The binder covered a mostly hydrophobic patch on ribosomal protein S8 from Alveolata, where a strand and neighboring loops met helices carrying charged side chains. The binder was an antibody Fv. All structures and binding outcomes below came from a model, and none was measured.

Target: MQHACEMVVALLRTKALEQRTVYTPLSVQILDLLTREGYIRGFRVEGIKIRILLKQYQGAPVIRNVRVVSKPSRDIWLLPHELKHRTRFNTGLWIMQTPVGVISHRDCIEMGVGGKVLFAVNNGYQHWC

Starting design: VH: EVQLVESGGGLVQPGGSLRLSCAASGLTISDKLMRWVRQAPGKGLEWVSLIVSRDRTFYADSVKGRFIISRHNSKNILYLQMNSLRAEDTAVYFCARLDEHFSMDVWGQGTAVTVSA VL: DIQLTQSPSFLSASVGDRVTITCRASQGNKHFFAWYQQKPGRAPKLLIYAADRLHSGVPSRFSGSGSGTVFTLTISSLQPEDFATYYCQQASGGTVTFGQGTKLEIK

A model of the two together, with the target as the first chain:
């Protein structure tokens, strides 16, 4: 969890086209979701390291903001109706840990399942419409 | 009233195939997580398969590669295709709906499968 | 991956008794932990979800508790209809693990 926090926050700060981090199963699941949601180009597992292929828009990283929601001392667990309410006006991505993997808040709402809220990210370039 | 009704069980020889059906009423299964669970005679509960979406399915190691979970959205039916059946697959098979906590809050009555020469 | 061990496997008790069934998990997660009741020839019924929350329609004499790796199901005053087999269950990683069951019998 703490490593995953450091990894995600580090994606916010870099201007490089790639970045490396230490492999953990949770990190892979988070990166897979970020790839699927268009926040990074992809990643490759290389032994005990992961090489992350970053995505830029107009010279800046696509990931503009990161908020760590659940902390080691305090987990935030939300049901679908709570997720729907809290994300009603949010165009970003809430990253959820569930028994079926790391999925988006939208997936949780669609599937009708709850989970632990790990992070919230956005890219700042999403249009209102 | 929410109801799940299994069918398609019966007697089959080892190596044979069988398709179980789970008909739902009072709920739409296309937007729900659905699970197959089995129980051998005199034994405990054993999970078999889970369907989250068409491309996101999970299987117990004992059935992986032999069983296929699927659903027909317009008919509101969950399926379990069981191939290469073995004697140890003999059980009552239940379908169940998962709730928001990944608990099985609705169960069917079960359909019996016997794999015997 | 996750193992659930129930104790006892068999329990003999009288109507009116207080009964406790224990389930030990190799890794616990109370948010996805449940208890089920099953009578012979019938499907299981959900009793407790999220370790300590009572499912709709379940009598208040049933309660669940637990944190970490040890979870308990308590029946405060047994009724004749409570004689059944009880299973604990936890969801993880796309799978689910059941305990081996506890058969509760009339003494």
């Amino acid at each position: 969890m703490q490593h995953a926090c450091e990894m995600v926050v580090a994606l916010l700060r870099t201007k490089a086209l790639e970045q490396r981090t230490v492999y953990t199963p949770l990190s892979v699941q988070i990166l897979d979701l970020l790839t699927r949601e268009g926040y990074i180009r992809g990643f490759r597992v290389e032994g005990i390291k992961i090489r992350i292929l970053l995505k830029q828009y107009q010279g800046a990283p696509v990931i503009r903001n990161v908020r760590v929601v659940s902390k080691p001392s305090r987990d935030i667990w939300l049901l679908p109706h709570e997720l729907k309410h809290r994300t009603r006006f949010n165009t970003g991505l809430w990253i959820m840990q569930t028994p079926v993997g790391v999925i988006s808040h939208r997936d949780c709402i669609e599937m009708g399942v709850g989970g632990k809220v790990l992070f919230a990210v956005n890219n700042g370039y999403q249009h209102w419409c | 009233e929410v109801q799940l009704v299994e069918s398609g069980g019966g007697l089959v020889q080892p190596g044979g195939s069988l398709r179980l059906s789970c008909a739902a009423s009072g709920l739409t299964i296309s937007d729900k997580l659905m699970r197959w669970v089995r129980q051998a005679p005199g034994k405990g509960l054993e999970w078999v398969s889970l369907i989250v979406s068409r491309d996101r399915t999970f299987y117990a190691d004992s059935v992986k590669g032999r069983f296929i979970i699927s659903r027909h959205n317009s008919k509101n039916i969950l399926y379990l295709q069981m191939n290469s059946l073995r004697a140890e697959d003999t059980a009552v098979y239940f379908c169940a709906r998962l709730d928001e906590h990944f608990s099985m809050d609705v169960w069917g009555q079960g359909t019996a499968v016997t794999v015997s020469a | 991956d996750i193992q659930l061990t129930q104790s006892p496997s068999f329990l003999s008790a009288s109507v009116g008794d207080r009964v406790t069934i224990t389930c030990r998990a190799s890794q616990g997660n109370k948010h996805f932990f449940a208890w089920y009741q099953q009578k012979p020839g019938r499907a299981p019924k959900l009793l407790i979800y999220a370790a300590d929350r009572l499912h709709s329609g379940v009598p208040s004499r049933f309660s669940g508790s637990g944190s970490g790796t040890v979870f308990t199901l308590t029946i405060s005053s047994l009724q004749p209809e409570d004689f059944a087999t009880y299973y604990c269950q936890q969801a993880s990683g796309g799978t689910v693990t059941f305990g081996q069951g506890t058969k509760l019998e009339i003494k």

The prefixes H: and L: mark the binder's heavy and light chains, each numbered sequentially rather than by an antibody scheme. Residues without a prefix belong to the target.

## Trial 1: CDR-H1 and CDR-H2

The replacements were H:leucine 33 to phenylalanine and H:phenylalanine 58 to isoleucine. H:Leu33 had rested against Met111 and Val113, and H:Phe58 against Val100. The pair was predicted to impair binding. H:Phe33 added Val100, but H:Ile58 only grazed it, and H:Val52 lost Val100 and Met111. Thinner packing from CDR-H2 may have outweighed the gain.

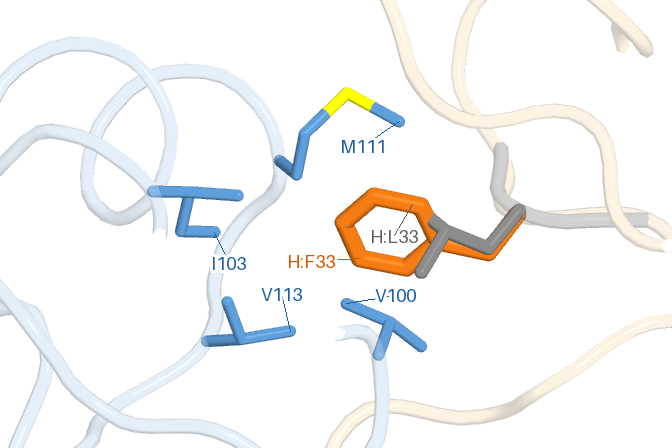
H:leucine 33 to phenylalanine near Val100, Met111 and Val113, with the old side chain gray, the new one orange and the target blue. Throughout, dashed lines are the polar contacts of just the one model drawn; the text follows the consensus of the predictions, so the two can differ.

## Trial 2: Three loops

This trial combined H:aspartate 99 to threonine, H:glutamate 100 to isoleucine, L:histidine 31 to leucine and L:glycine 93 to tyrosine. H:Asp99 had skimmed Gly112 and Val113, while H:Glu100 touched Pro80 and made a backbone hydrogen bond with Gly114. L:His31 had packed and hydrogen-bonded against Trp77, and L:Gly93 bonded to Pro99's backbone.

The set was computed to be strongly unfavorable. No reliable pose emerged, leaving the cause unresolved.

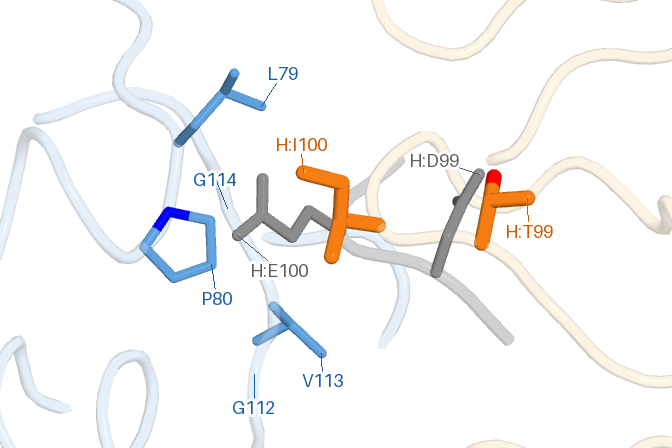
H:glutamate 100 to isoleucine and H:aspartate 99 to threonine, with Pro80 and Gly112 to Gly114.

## Trial 3: Both CDR3 loops

H:histidine 101 to tryptophan came with L:serine 92 to glycine. The histidine had contacted Leu79, and the serine had brushed Pro99. Binding was predicted to improve, making this the running best. H:Trp101 spread across Trp77, Leu79 and Gly114, while L:Gly92 stayed peripheral. The larger ring probably covered more hydrophobic surface, although the replacements were not separated.

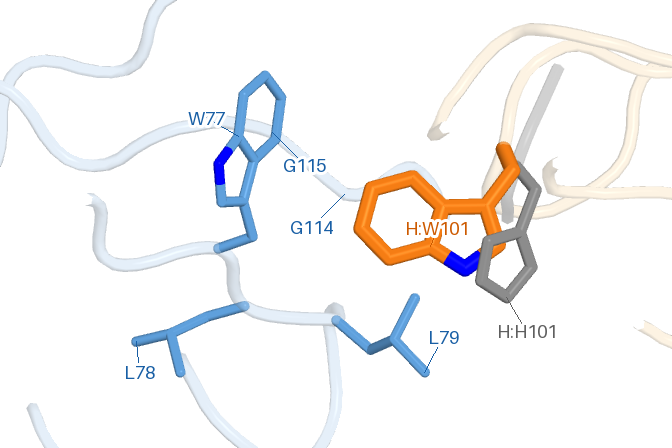
H:histidine 101 to tryptophan beside Trp77, Leu79 and Gly114.

## Trial 4: Charged and polar positions

The replacements were H:lysine 32 to arginine, H:arginine 54 to glutamate, H:glutamate 100 to methionine and L:histidine 31 to isoleucine. H:Lys32 had grazed Glu110 through Gly112, and H:Arg54 had no consistent partner. H:Glu100 had engaged Leu79, Pro80 and Gly114, and L:His31 lay against Trp77.

Together they were predicted to impair binding severely. The model found no dependable pose. As in trial 2, H:Glu100 and L:His31 were both gone, making them suspects.

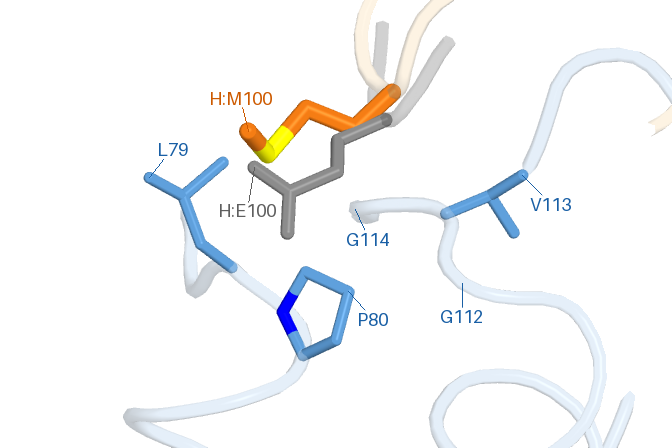
H:glutamate 100 to methionine, with Leu79, Pro80 and Gly114.

## Trial 5: Across the heavy chain

Here the replacements were H:leucine 33 to glutamate, H:leucine 50 to phenylalanine, H:serine 53 to methionine and H:aspartate 99 to tyrosine. H:Leu33 had covered Met111 and Val113. H:Leu50 had skimmed Val100, H:Asp99 had skimmed Gly112 and Val113, and H:Ser53 lacked a steady contact.

The result was computed to be highly unfavorable. H:Phe50 reached Val100, H:Met53 reached Glu110 and Met111, and H:Arg54 paired with Asp107. However, H:Glu33 lost Val113, and H:Glu100 lost its bond to Gly114. Placing a carboxylate against hydrophobic residues was plausibly costly.

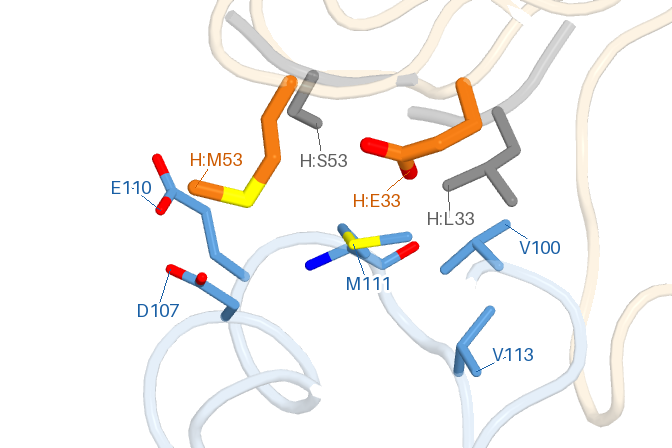
H:leucine 33 to glutamate and H:serine 53 to methionine near Glu110, Met111 and Val113.

## Trial 6: H:99

The sole replacement was H:aspartate 99 to histidine, at a position in light contact with Gly112 and Val113. It was predicted to improve binding and joined the running best. The histidine's own contacts were equally faint, but H:Lys32 gained Met111 and H:Trp101 gained Leu78. H:Glu100 left Pro80 and added a backbone bond with Gly112. The benefit may have been indirect, through how the loop settled.

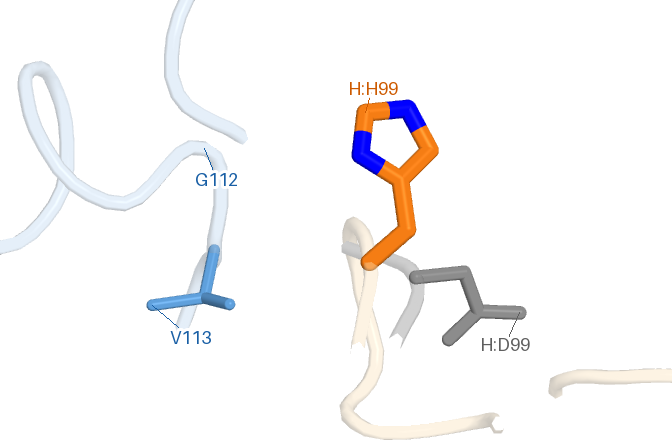
H:aspartate 99 to histidine beside Gly112 and Val113.

## Trial 7: Around Pro99 and Val100

This trial made H:leucine 33 to isoleucine, H:arginine 56 to leucine, H:phenylalanine 102 to tyrosine and L:phenylalanine 32 to methionine. H:Leu33 had touched Met111 and Val113, and H:Arg56 had bonded to Val100's backbone. H:Phe102 had covered Thr98 through Val100 plus Val113, while L:Phe32 spanned Trp77 and Pro99.

A large impairment of binding was predicted. H:Ile33 added Val100, H:Tyr102 bonded to Gly114, and L:Met32 kept both partners. H:Leu56 lost the hydrogen bond, and H:Lys32 left Met111. These modest shifts hardly explained so large a drop.

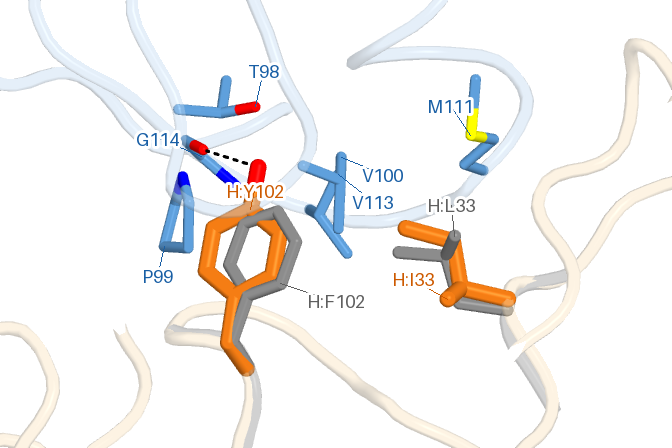
H:phenylalanine 102 to tyrosine and H:leucine 33 to isoleucine, with Pro99, Val100, Met111, Val113 and Gly114.

## Trial 8: Four loops

H:leucine 33 to proline and H:tryptophan 101 to histidine accompanied L:phenylalanine 32 to tyrosine and L:glycine 93 to glutamate. H:Leu33 had met Met111 and Val113, and H:Trp101 had covered Trp77 through Leu79, Gly114 and Gly115. L:Phe32 had contacted Trp77 and Pro99, and L:Gly93 had bonded to Pro99.

The combination was computed to be unfavorable. H:Pro33 kept its partners and L:Tyr32 added a hydrogen bond to Trp77, but L:Glu93 lost the backbone bond. H:His101 retained only Trp77 and Leu79, so the smaller ring likely contributed.

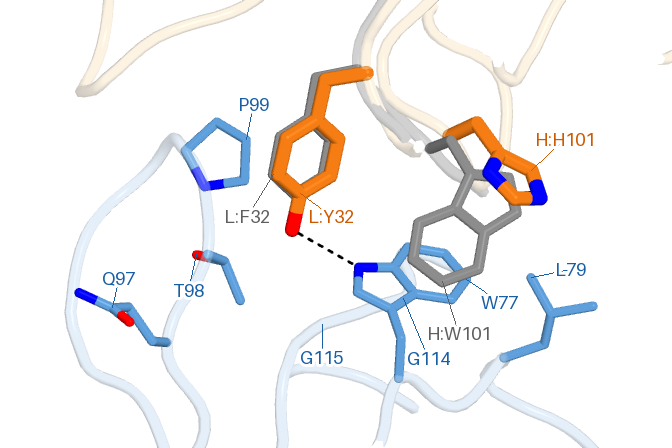
L:phenylalanine 32 to tyrosine and H:tryptophan 101 to histidine near Trp77, Leu79 and Pro99.

## Trial 9: CDR-L1

L:histidine 31 to lysine was paired with L:phenylalanine 32 to leucine. Both old rings had leaned on Trp77, and the phenylalanine on Pro99 too. The pair was predicted to impair binding sharply, and no trustworthy pose remained. Trp77 may need aromatic neighbors: every design lacking L:His31 lost its pose, though each carried other replacements.

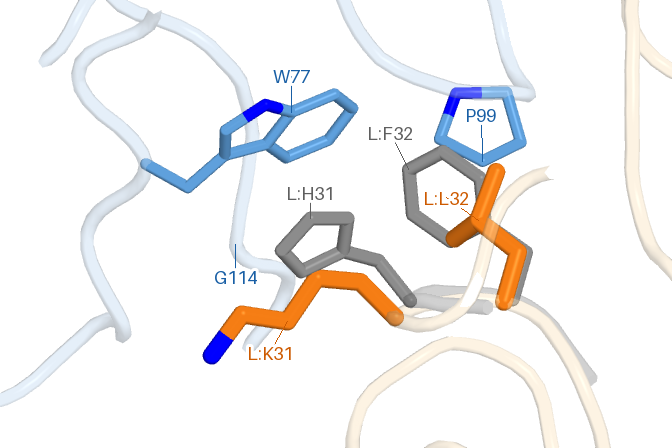
L:phenylalanine 32 to leucine and L:histidine 31 to lysine, with Trp77 and Pro99.

## Trial 10: H:56

H:arginine 56 to glutamine replaced a residue that bonded to Val100's backbone while sitting near the like-charged Arg36. Predicted binding was essentially unchanged, and the running best stood. Glutamine kept the bond, suggesting that a hydrogen-bond donor mattered more here than charge.

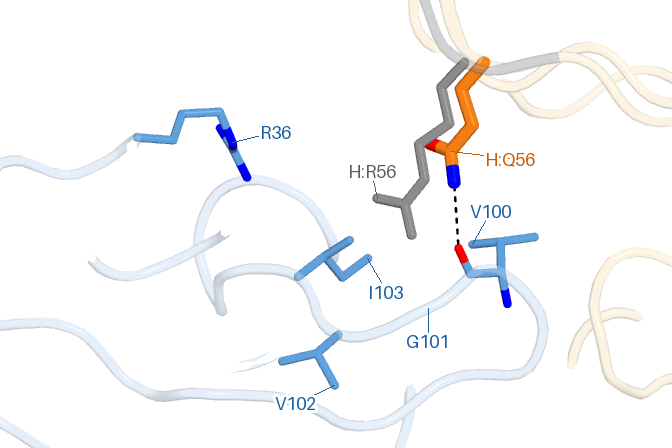
H:arginine 56 to glutamine near Arg36 and Val100.

## Trial 11: Both chains

The replacements were H:lysine 32 to arginine, H:phenylalanine 102 to tyrosine, L:phenylalanine 32 to tyrosine and L:glycine 94 to glutamate. H:Lys32 had engaged Glu110's backbone and Met111. H:Phe102 had covered Thr98 through Val100 and Val113, L:Phe32 had touched Trp77 and Pro99, and L:Gly94 had bonded to Pro99.

The set was computed to be neutral and was not kept. Both tyrosines preserved the packing, and H:Tyr102 bonded to Gly114. H:Arg32 lost the Glu110 bond, and L:Gly93 and L:Glu94 lost their bonds to Pro99. Gains and losses may have canceled.

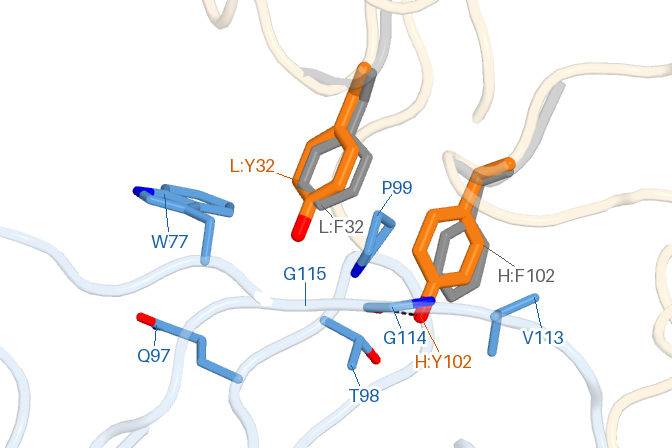
H:phenylalanine 102 to tyrosine and L:phenylalanine 32 to tyrosine around Trp77, Pro99 and Gly114.

## Trial 12: L:92

L:glycine 92 to tyrosine altered a position that had only brushed Pro99. Binding was predicted to stay about level, so glycine remained. The tyrosine made no closer contact, and this apparent indifference to size pointed to H:Trp101 as the likelier source of trial 3's gain.

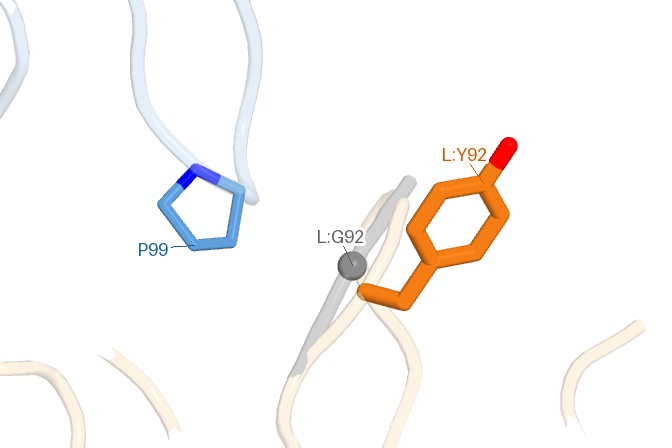
L:glycine 92 to tyrosine beside Pro99.

## Trial 13: CDR-H1 and CDR-L3

H:aspartate 31 to asparagine came with L:glycine 93 to glutamate. The aspartate had lain against the like-charged Glu110, and the glycine had bonded to Pro99. The computed effect was negligible, and neither was retained. H:Asn31 bonded to Glu110's backbone while L:Glu93 lost the Pro99 bond, possibly an even trade.

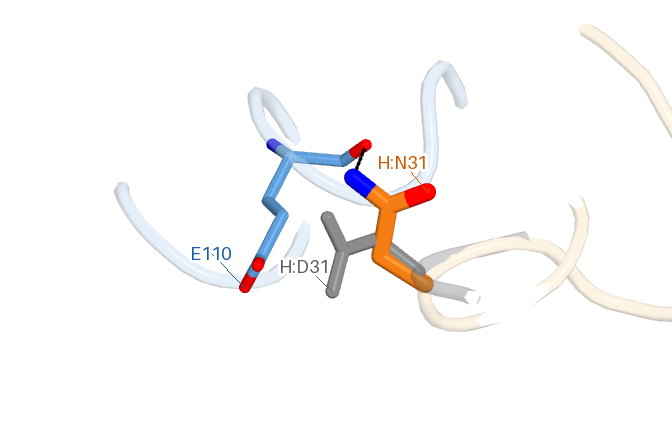
H:aspartate 31 to asparagine beside Glu110.

## Trial 14: Three loops

H:aspartate 31 to asparagine and L:glycine 93 to glutamate returned, alongside H:leucine 33 to phenylalanine and H:serine 53 to asparagine. The old residues had touched Glu110, Pro99, and Met111 with Val113, respectively, while the serine had no steady partner.

This combination was computed to be favorable and became the running best. H:Phe33 added Val100, H:Asn53 met Ile103 and hydrogen-bonded to Asp107, and H:Arg54 formed a salt bridge with Asp107. L:Glu93 kept the Pro99 bond, while H:Asn31 only grazed the target. Given trial 13, the gain probably involved H:Phe33, H:Asn53 or both.

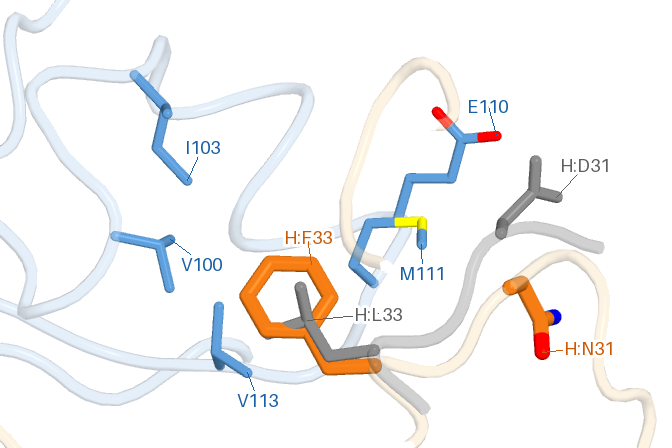
H:leucine 33 to phenylalanine and H:aspartate 31 to asparagine near Val100, Glu110, Met111 and Val113.

## What the target wanted

The best design overall carried the replacements from trials 3, 6 and 14. It had a confidently modelled interface and was predicted to bind far better than the start.

Final design: VH: EVQLVESGGGLVQPGGSLRLSCAASGLTISNKFMRWVRQAPGKGLEWVSLIVNRDRTFYADSVKGRFIISRHNSKNILYLQMNSLRAEDTAVYFCARLHEWFSMDVWGQGTAVTVSA VL: DIQLTQSPSFLSASVGDRVTITCRASQGNKHFFAWYQQKPGRAPKLLIYAADRLHSGVPSRFSGSGSGTVFTLTISSLQPEDFATYYCQQAGEGTVTFGQGTKLEIK

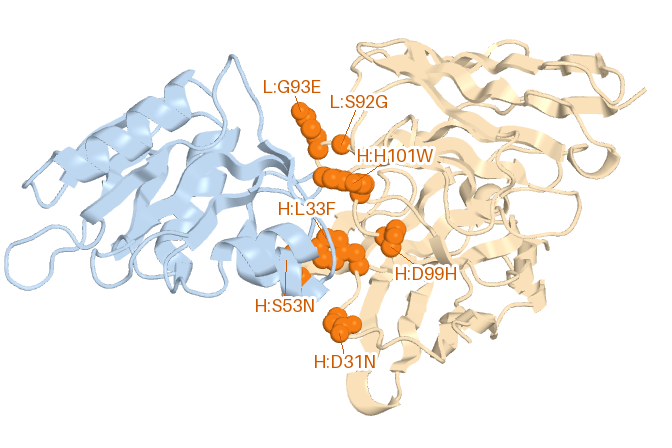
The final complex, with the target pale blue, the binder pale orange and side chains differing from the start as orange spheres.

The predictions favored aromatic cover of the hydrophobic patch: H:Trp101 over Trp77 through Leu79, H:Phe102 over Thr98 through Val100 and Val113, and L:His31 and L:Phe32 against Trp77. H:Phe33 and H:Phe58 completed the packing around Val100, with H:Phe33 also covering Met111.

Around that core, they favored histidine over aspartate at H:99, a hydrogen-bond donor at H:56, and polar partners for Asp107 at H:53 and H:54. Backbone bonds ran from H:Glu100 to Gly114 and from L:93 and L:94 to Pro99, while L:92 tolerated small or large residues.

The replacements to avoid, all inferred from combined changes, were a charge at H:33, smaller side chains at H:58 or H:101, aliphatic residues at H:56 or H:100, and loss of the rings facing Trp77.